Designing an antibody against a bacterial YchJ-like protein

A surface that mixes carboxylates with exposed hydrophobic groups poses a double problem: a binder has to cover the nonpolar patches while compensating any charge it removes from water. Our target, a bacterial YchJ-like middle NTF2-like domain-containing protein, presents such a surface to an antibody Fv. Structures and outcomes here are all computed, with binding judged from predicted complexes rather than measured.

Target sequence: MKISVNSLCPCGSLKKYKKCCKLFHDNIKKPSNALELMKSRFSAYAFEQSEYIIKTTHKDNPDFSTNISVWREEIEMFSKNTNFEKLEILNFEESEFEAFVTFKATLFQNNNDISFIEKSKFKKLDDIWLYVTGEFYDKDEKLLN

Starting antibody: VH: QVQLQESGPGLVKPSETLSLTCTVSGFSVTRNGWHWVRQAPGKGLEWLGVIPFLIIKHYNTPFTSRLTISVDTSKNQFSLKLSSVTAADTAVYYCARGRSGYSFHWGQGTLVTVSS VL: EIVLTQSPDFQSVTPKEKVTITCRASQSVAEWLHWYQQKPDQSPKLLIKHATELVSGIPSRFSGSGSGTDFTLTINSLEAEDAATYYCQQHTNRQATFGQGTKLEIK

Modelled complex:
Amino acid sequence: MKISVNSLCPCGSLKKYKKCCKLFHDNIKKPSNALELMKSRFSAYAFEQSEYIIKTTHKDNPDFSTNISVWREEIEMFSKNTNFEKLEILNFEESEFEAFVTFKATLFQNNNDISFIEKSKFKKLDDIWLYVTGEFYDKDEKLLN
Amino acid sequence: QVQLQESGPGLVKPSETLSLTCTVSGFSVTRNGWHWVRQAPGKGLEWLGVIPFLIIKHYNTPFTSRLTISVDTSKNQFSLKLSSVTAADTAVYYCARGRSGYSFHWGQGTLVTVSS
Amino acid sequence: EIVLTQSPDFQSVTPKEKVTITCRASQSVAEWLHWYQQKPDQSPKLLIKHATELVSGIPSRFSGSGSGTDFTLTINSLEAEDAATYYCQQHTNRQATFGQGTKLEIK
């Protein structure tokens, strides 16, 4: 299901997408912290902004790929087949160069519930926050640490 | 609390298709990357492939023409099919859950022998 | 493909000794190097994840170090139950590979 630029931003800000995460995706603003980056990446998946996902992925990410055209196509296929229904922030920890965001994503693919919890790791490189990796949990799994 | 159990025929004839199923308990099969690894008798570990959270599968290069990994969400299972097997495919087959940085949580393993 | 080369292939060791196993990657794998213990007829057991992180429930005599291309698993006071084969493993650029294994036996 496609979401209009006039609809509420998938990040949960209660602002229209065009006045919220679209500003990051159009390079008008940059995220000021890892939480803002994470929310903007969730919205990027929902709005098929594959270049934003690639641009904001740290080179140390274990899924980082030098085959950009294949990577872009993978992101686009995921975005097109997925309904990004809700994002809930569960925890945010940030230091000067490293951060963790724990969130719950409510997602559907062809009416299948593929929702999960992720504890995502971010690093700051040259004053830019980048996504490094994540640990996935069941939506009902108890989070320890 | 997450448990993985391999099942399937222990004996497969040459040229036929090896078919294994991994049953996942305590976690939804839809929310993770799921791997197959094998170990020939007396040999080391060989990664076969993964079905990641995204639906695009990644296989070890030598197996790309013979290997299929699939998911059955209704049974909370994922499966391996390896076509055109030979004696060289005799191994213990493990399913595995990929964690952050792709460390593995392993199933118990099941021996599959390829023999006439 | 990233090749992981372990050293030594085999070592006969005495209880209480310090044991060091190395894993060398042909290209950088950042911190995404993991160590497993495998006893005969058992599945591999994760000991160390992310190069240095001891997994919950694993004895503190096990430790890991390194990053990039050179990694070490250390057992600081070997116990008889540590006789096993040890593997390093990485997964980067969409591919997983394992080291060839290091077999430890007790004298």

Numbering runs sequentially along each chain. Antibody residues are labelled heavy-chain or light-chain, and the rest belong to the target. Each mutant is built on and compared with the best design so far, called the reference.

Following light-chain H91Y, the antibody is predicted to bind more tightly than the starting design. The histidine in CDR-L3 only grazes target P62, whereas tyrosine packs against it, and light-chain R94 gains a backbone hydrogen bond to the same proline. Aromatic faces pair well with proline rings, which may explain the gain. This mutant becomes the reference.

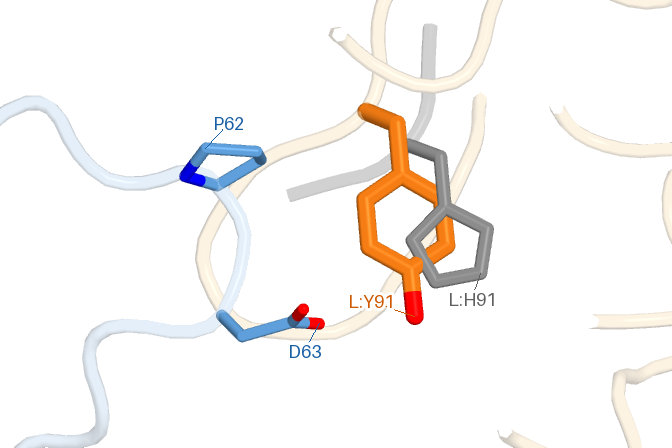
Light-chain H91Y beside P62 and D63, with the old side chain gray, the new one orange and target residues blue. Dashes in these pictures mark polar contacts in a single prediction; only those that persist from model to model count as bonds in the text.

The short version for heavy-chain N32G with H58R: likely better binding. In CDR-H1, glycine gives up only a faint contact with F136. In CDR-H2, arginine replaces a histidine that had no stable partner and forms salt bridges with D63 and E74. Nearby, heavy-chain T30 and L54 settle against I114, the leucine leaving F78, while light-chain N93 and R94 lose their backbone bonds to P62. A long cation reaching the acids is the plausible cause, though neither mutation is tested alone. Both are carried forward.

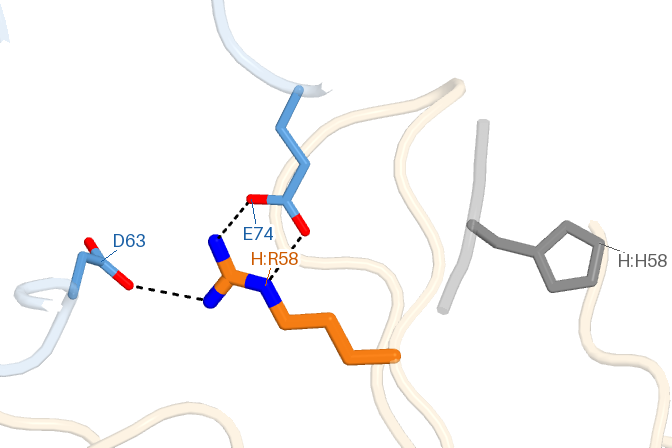
Heavy-chain H58R with target D63 and E74, the old antibody overlaid on the new pose.

For predicted binding, heavy-chain S28N is neutral. This CDR-H1 residue hydrogen-bonds to D138 through its backbone, which serine and asparagine supply equally well. The reference stays.

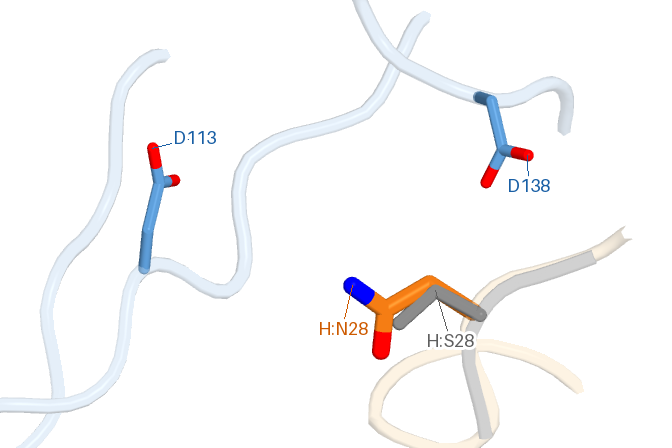
Heavy-chain S28N with target D113 and D138.

Following light-chain A30S, the antibody is expected to bind about as tightly as the reference. Either small side chain in CDR-L1 rests against D60, and the added hydroxyl finds no hydrogen bond to the target. Alanine is retained.

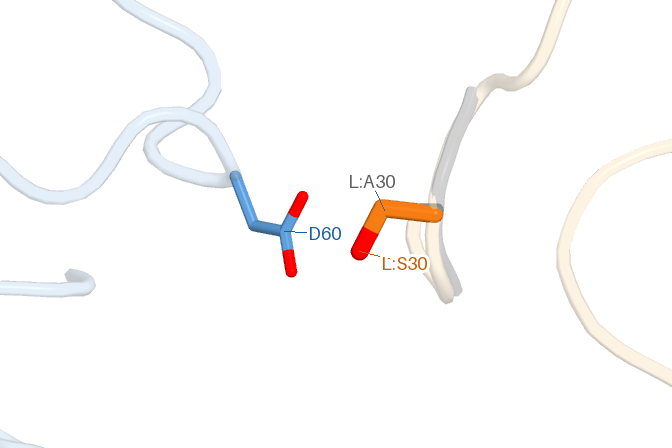
Light-chain A30S beside target D60.

The short version for heavy-chain L54E and R58I with light-chain Y91L: much worse predicted binding. In CDR-H2, glutamate abandons the leucine's packing against Q109 and I114, and isoleucine cannot replace the salt bridges to D63 and E74. The light-chain leucine skims P62, though the tyrosine's contact is also slight in this reference. Heavy-chain I55 also loses M77 and N81, and heavy-chain R99 its salt bridge to E135. Removing a cation and adding an anion probably suits this acidic surface poorly, but the blame cannot be apportioned. The mutant is dropped.

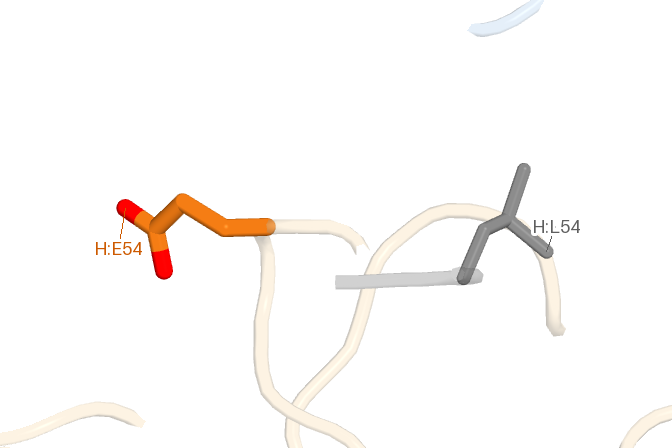
Heavy-chain L54E, the old antibody overlaid on the new pose, with no target residue near enough to draw.

For modelled binding, heavy-chain R58P with R99Y is detrimental. Proline forfeits the bridges to D63 and E74, while the tyrosine in CDR-H3 trades the bridge to E135 for packing against N145. Heavy-chain F27 and S28 also let go of D138. As in the previous mutant, losing heavy-chain R58 accompanies a setback, which suggests that its charge pairing matters. We keep the reference.

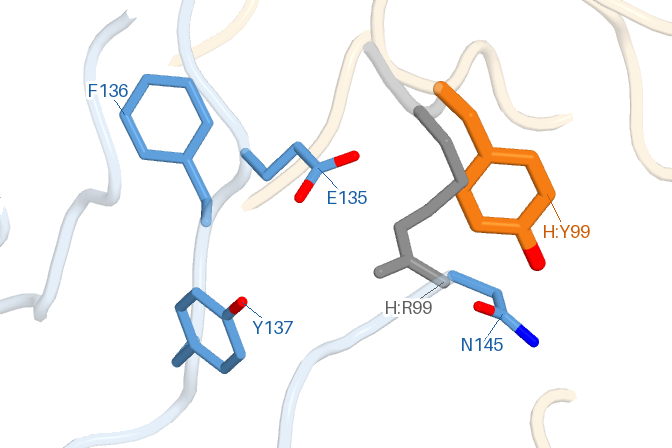
Heavy-chain R99Y among target E135, F136, Y137 and N145.

Following heavy-chain T30V and light-chain N93T, predicted binding stays about level. Valine, similar in shape to threonine, preserves the CDR-H1 contact with I114. In CDR-L3, hydrogen bonds to T66 give way to a backbone bond with P62, and light-chain R94 picks up contacts with D63 and W71. The exchanges appear to balance, and neither mutation is kept.

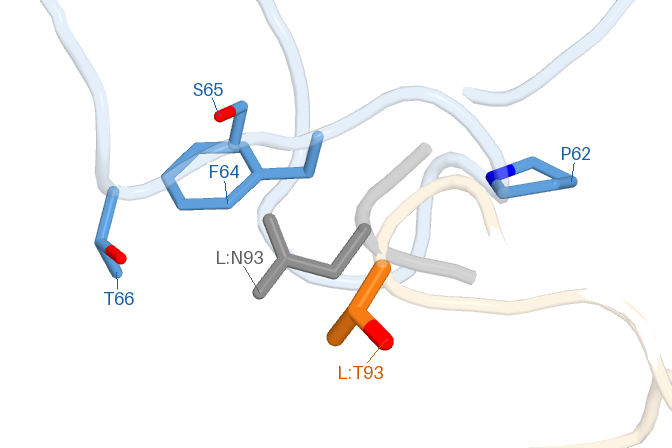
Light-chain N93T with target P62, F64, S65 and T66.

The short version for light-chain N93S: likely no change. The shorter serine loses the bonds to T66 and merely brushes P62 and F64. Its neighbour, light-chain R94, gains hydrogen bonds to S65 and the D63 backbone, perhaps compensating. The asparagine seems dispensable, but the reference stands.

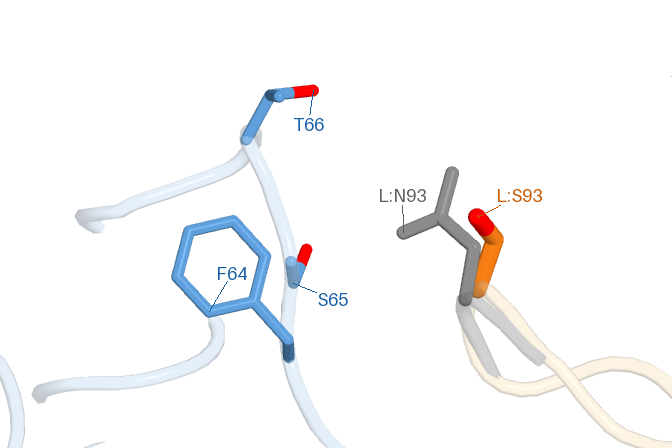
Light-chain N93S with target F64, S65 and T66.

For predicted binding, heavy-chain F53I and I55F with light-chain W32K is severely detrimental. In the reference, heavy-chain F53 lies against F78 and I114, and heavy-chain I55 against the helical residues M77 and N81. Light-chain W32 covers P62 and T133 and hydrogen-bonds to the D60 backbone. The mutant cannot be placed reliably on the target, so there are no new contacts to interpret. Reshaping CDR-H2 while replacing a broad CDR-L1 ring with a flexible cation may simply disrupt too much packing. Nothing is carried forward.

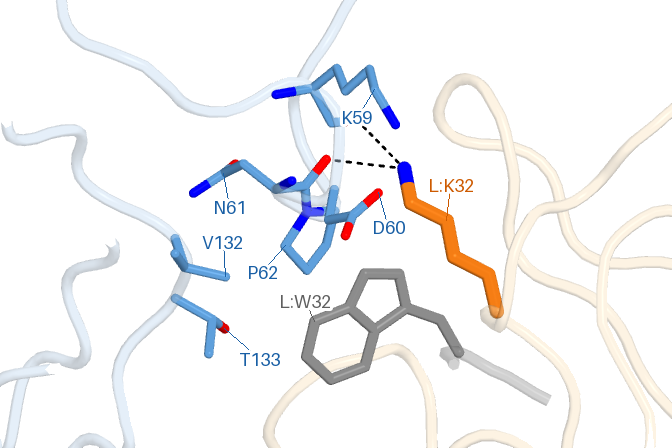
Light-chain W32K with nearby target residues, including D60, P62, V132 and T133.

Following heavy-chain F27Y, P52K and S100A, the antibody is expected to bind more tightly. Tyrosine keeps the ring's packing against Y137 and D138 and adds a hydrogen bond to the F136 backbone. Lysine in CDR-H2 forms a salt bridge with D63, where proline had no lasting contact. Alanine in CDR-H3 sacrifices a hydrogen bond to T133 but retains the backbone bond and packing with E135. Heavy-chain T30, F53 and L54 also gain contacts with D113, Q109 and N112, respectively. Any of these changes could contribute, and the triple mutant becomes the reference.

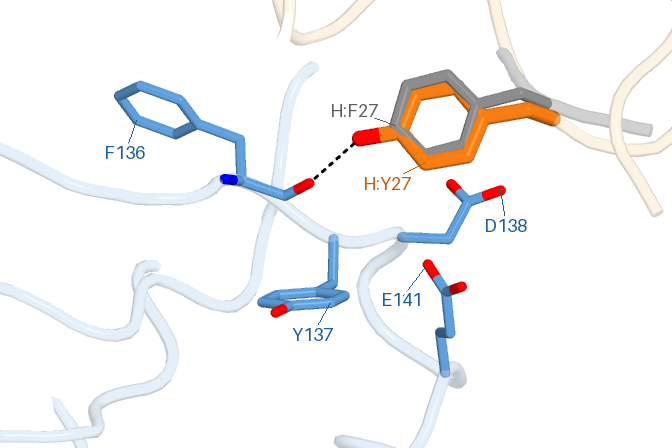
Heavy-chain F27Y with target F136, Y137, D138 and E141.

The short version for heavy-chain Y27F, R99F and A100S: no real change expected. The ring at heavy-chain 27 shifts to K142, L143 and L144. Both CDR-H3 residues leave E135 to pack against F136, and the serine bonds to the G134 backbone. Salt bridges to E135 and K121 disappear, while heavy-chain R31 gains one with D113. New contacts apparently offset the losses, so pairing with E135 looks negotiable. The reference is unchanged.

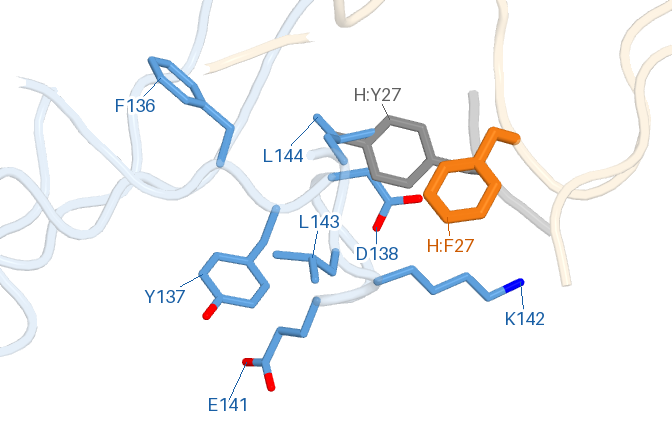
Heavy-chain Y27F with target F136 to D138 and E141 to L144.

For computed binding, heavy-chain R31I and F53M with light-chain R94T is neutral. Isoleucine in CDR-H1 loses the salt bridge to D138 and the bond to the S115 backbone, but extends its packing to F136 and Y137. Methionine preserves the contacts with F78 and F116, as a flexible hydrophobe can. The light-chain threonine surrenders a salt bridge to E74. Added nonpolar contact may repay the polar losses, but the mutant is not adopted.

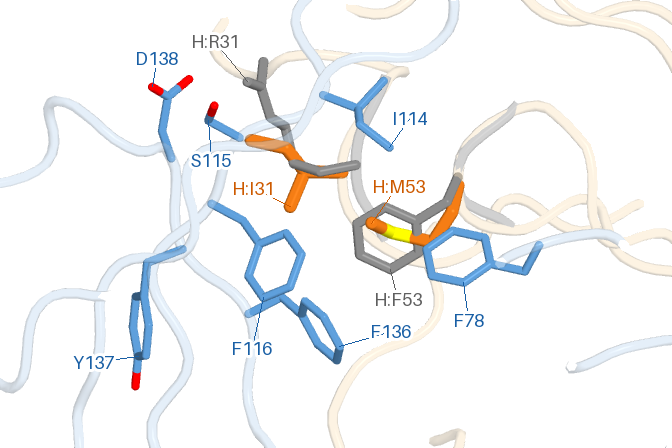
Heavy-chain R31I and F53M with target residues including F78, F116, F136, Y137 and D138.

Following heavy-chain Y27F alone, the antibody is predicted to bind about as tightly as the reference. Phenylalanine still packs against Y137 and D138, losing only the bond to the F136 backbone. This isolates the hydroxyl and suggests that it adds little. The earlier gain therefore probably owes more to heavy-chain P52K or S100A, with the lysine's salt bridge the likelier explanation. Tyrosine stays.

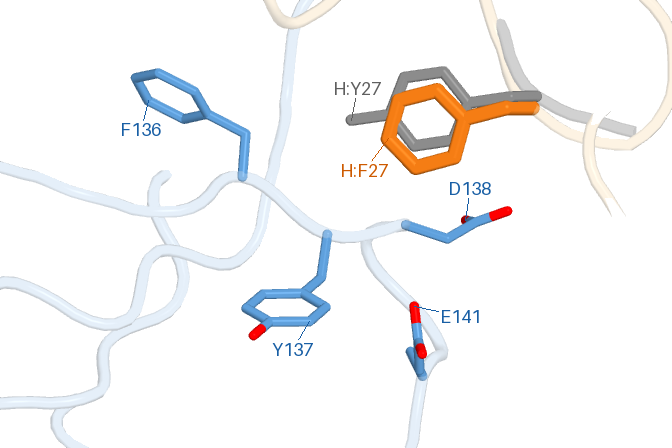
Heavy-chain Y27F with target F136, Y137, D138 and E141.

The short version for heavy-chain R31K and L54Y with light-chain N93H: weaker predicted binding. Lysine keeps the charge but leaves F116 and D138 for the stretch from D113 to S115. Tyrosine adds hydrogen bonds to Q109 and N112, while heavy-chain F53 loses its own to Q109. The light-chain histidine gives up bonds to S65 and T66. The new hydrogen bonds seem not to cover these losses, and the mutant is set aside.

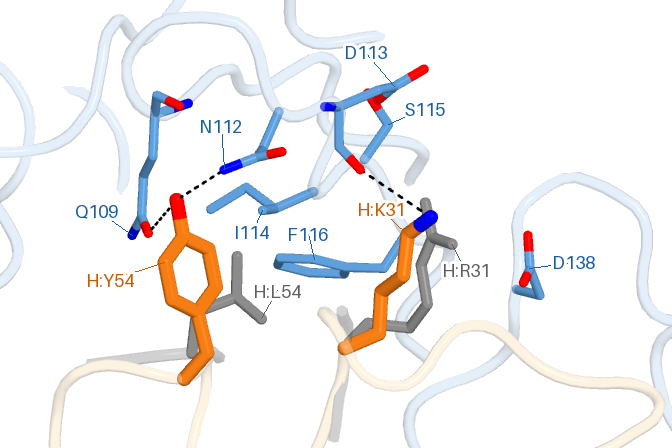
Heavy-chain R31K and L54Y with target Q109, N112 to F116, and D138.

The best design thus carries light-chain H91Y and heavy-chain F27Y, N32G, P52K, H58R and S100A, and its predicted binding is far better than that of the starting antibody.

Final antibody: VH: QVQLQESGPGLVKPSETLSLTCTVSGYSVTRGGWHWVRQAPGKGLEWLGVIKFLIIKRYNTPFTSRLTISVDTSKNQFSLKLSSVTAADTAVYYCARGRAGYSFHWGQGTLVTVSS VL: EIVLTQSPDFQSVTPKEKVTITCRASQSVAEWLHWYQQKPDQSPKLLIKHATELVSGIPSRFSGSGSGTDFTLTINSLEAEDAATYYCQQYTNRQATFGQGTKLEIK

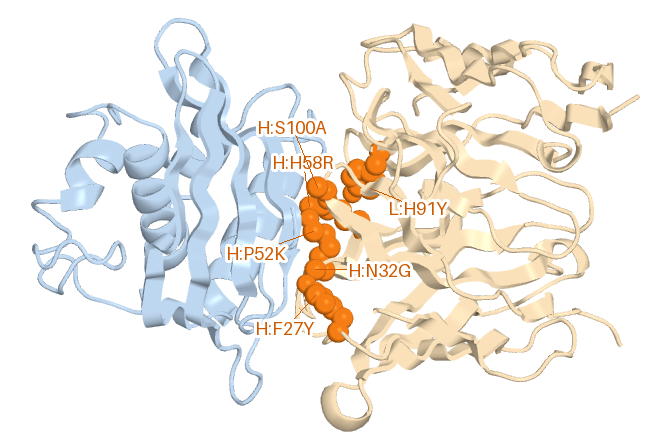
The final complex, with the target pale blue, the antibody pale orange and side chains that differ from the start as orange spheres.

What does this target want? The predictions favor long cations at heavy-chain 52, facing D63, and heavy-chain 58, facing D63 and E74, although neither is tested in isolation. They favor aromatic rings around P62, supplied by light-chain Y91 and W32 and heavy-chain Y102, with direct evidence only for light-chain Y91. They also favor hydrophobic side chains at heavy-chain 53 to 56, covering M77, F78, I114 and F116.

There is more freedom elsewhere. Heavy-chain 27 accepts phenylalanine or tyrosine, heavy-chain 28 and 30 and light-chain 30 and 93 tolerate modest swaps, and the salt bridges to E135 and D138 can apparently be traded for packing. The combinations to avoid are those that remove heavy-chain R58, put an acid at heavy-chain 54, or disturb the hydrophobic CDR-H2 patch together with light-chain W32. Nor do the predictions reward extra hydrogen bonds at heavy-chain 54 when established contacts are lost alongside them.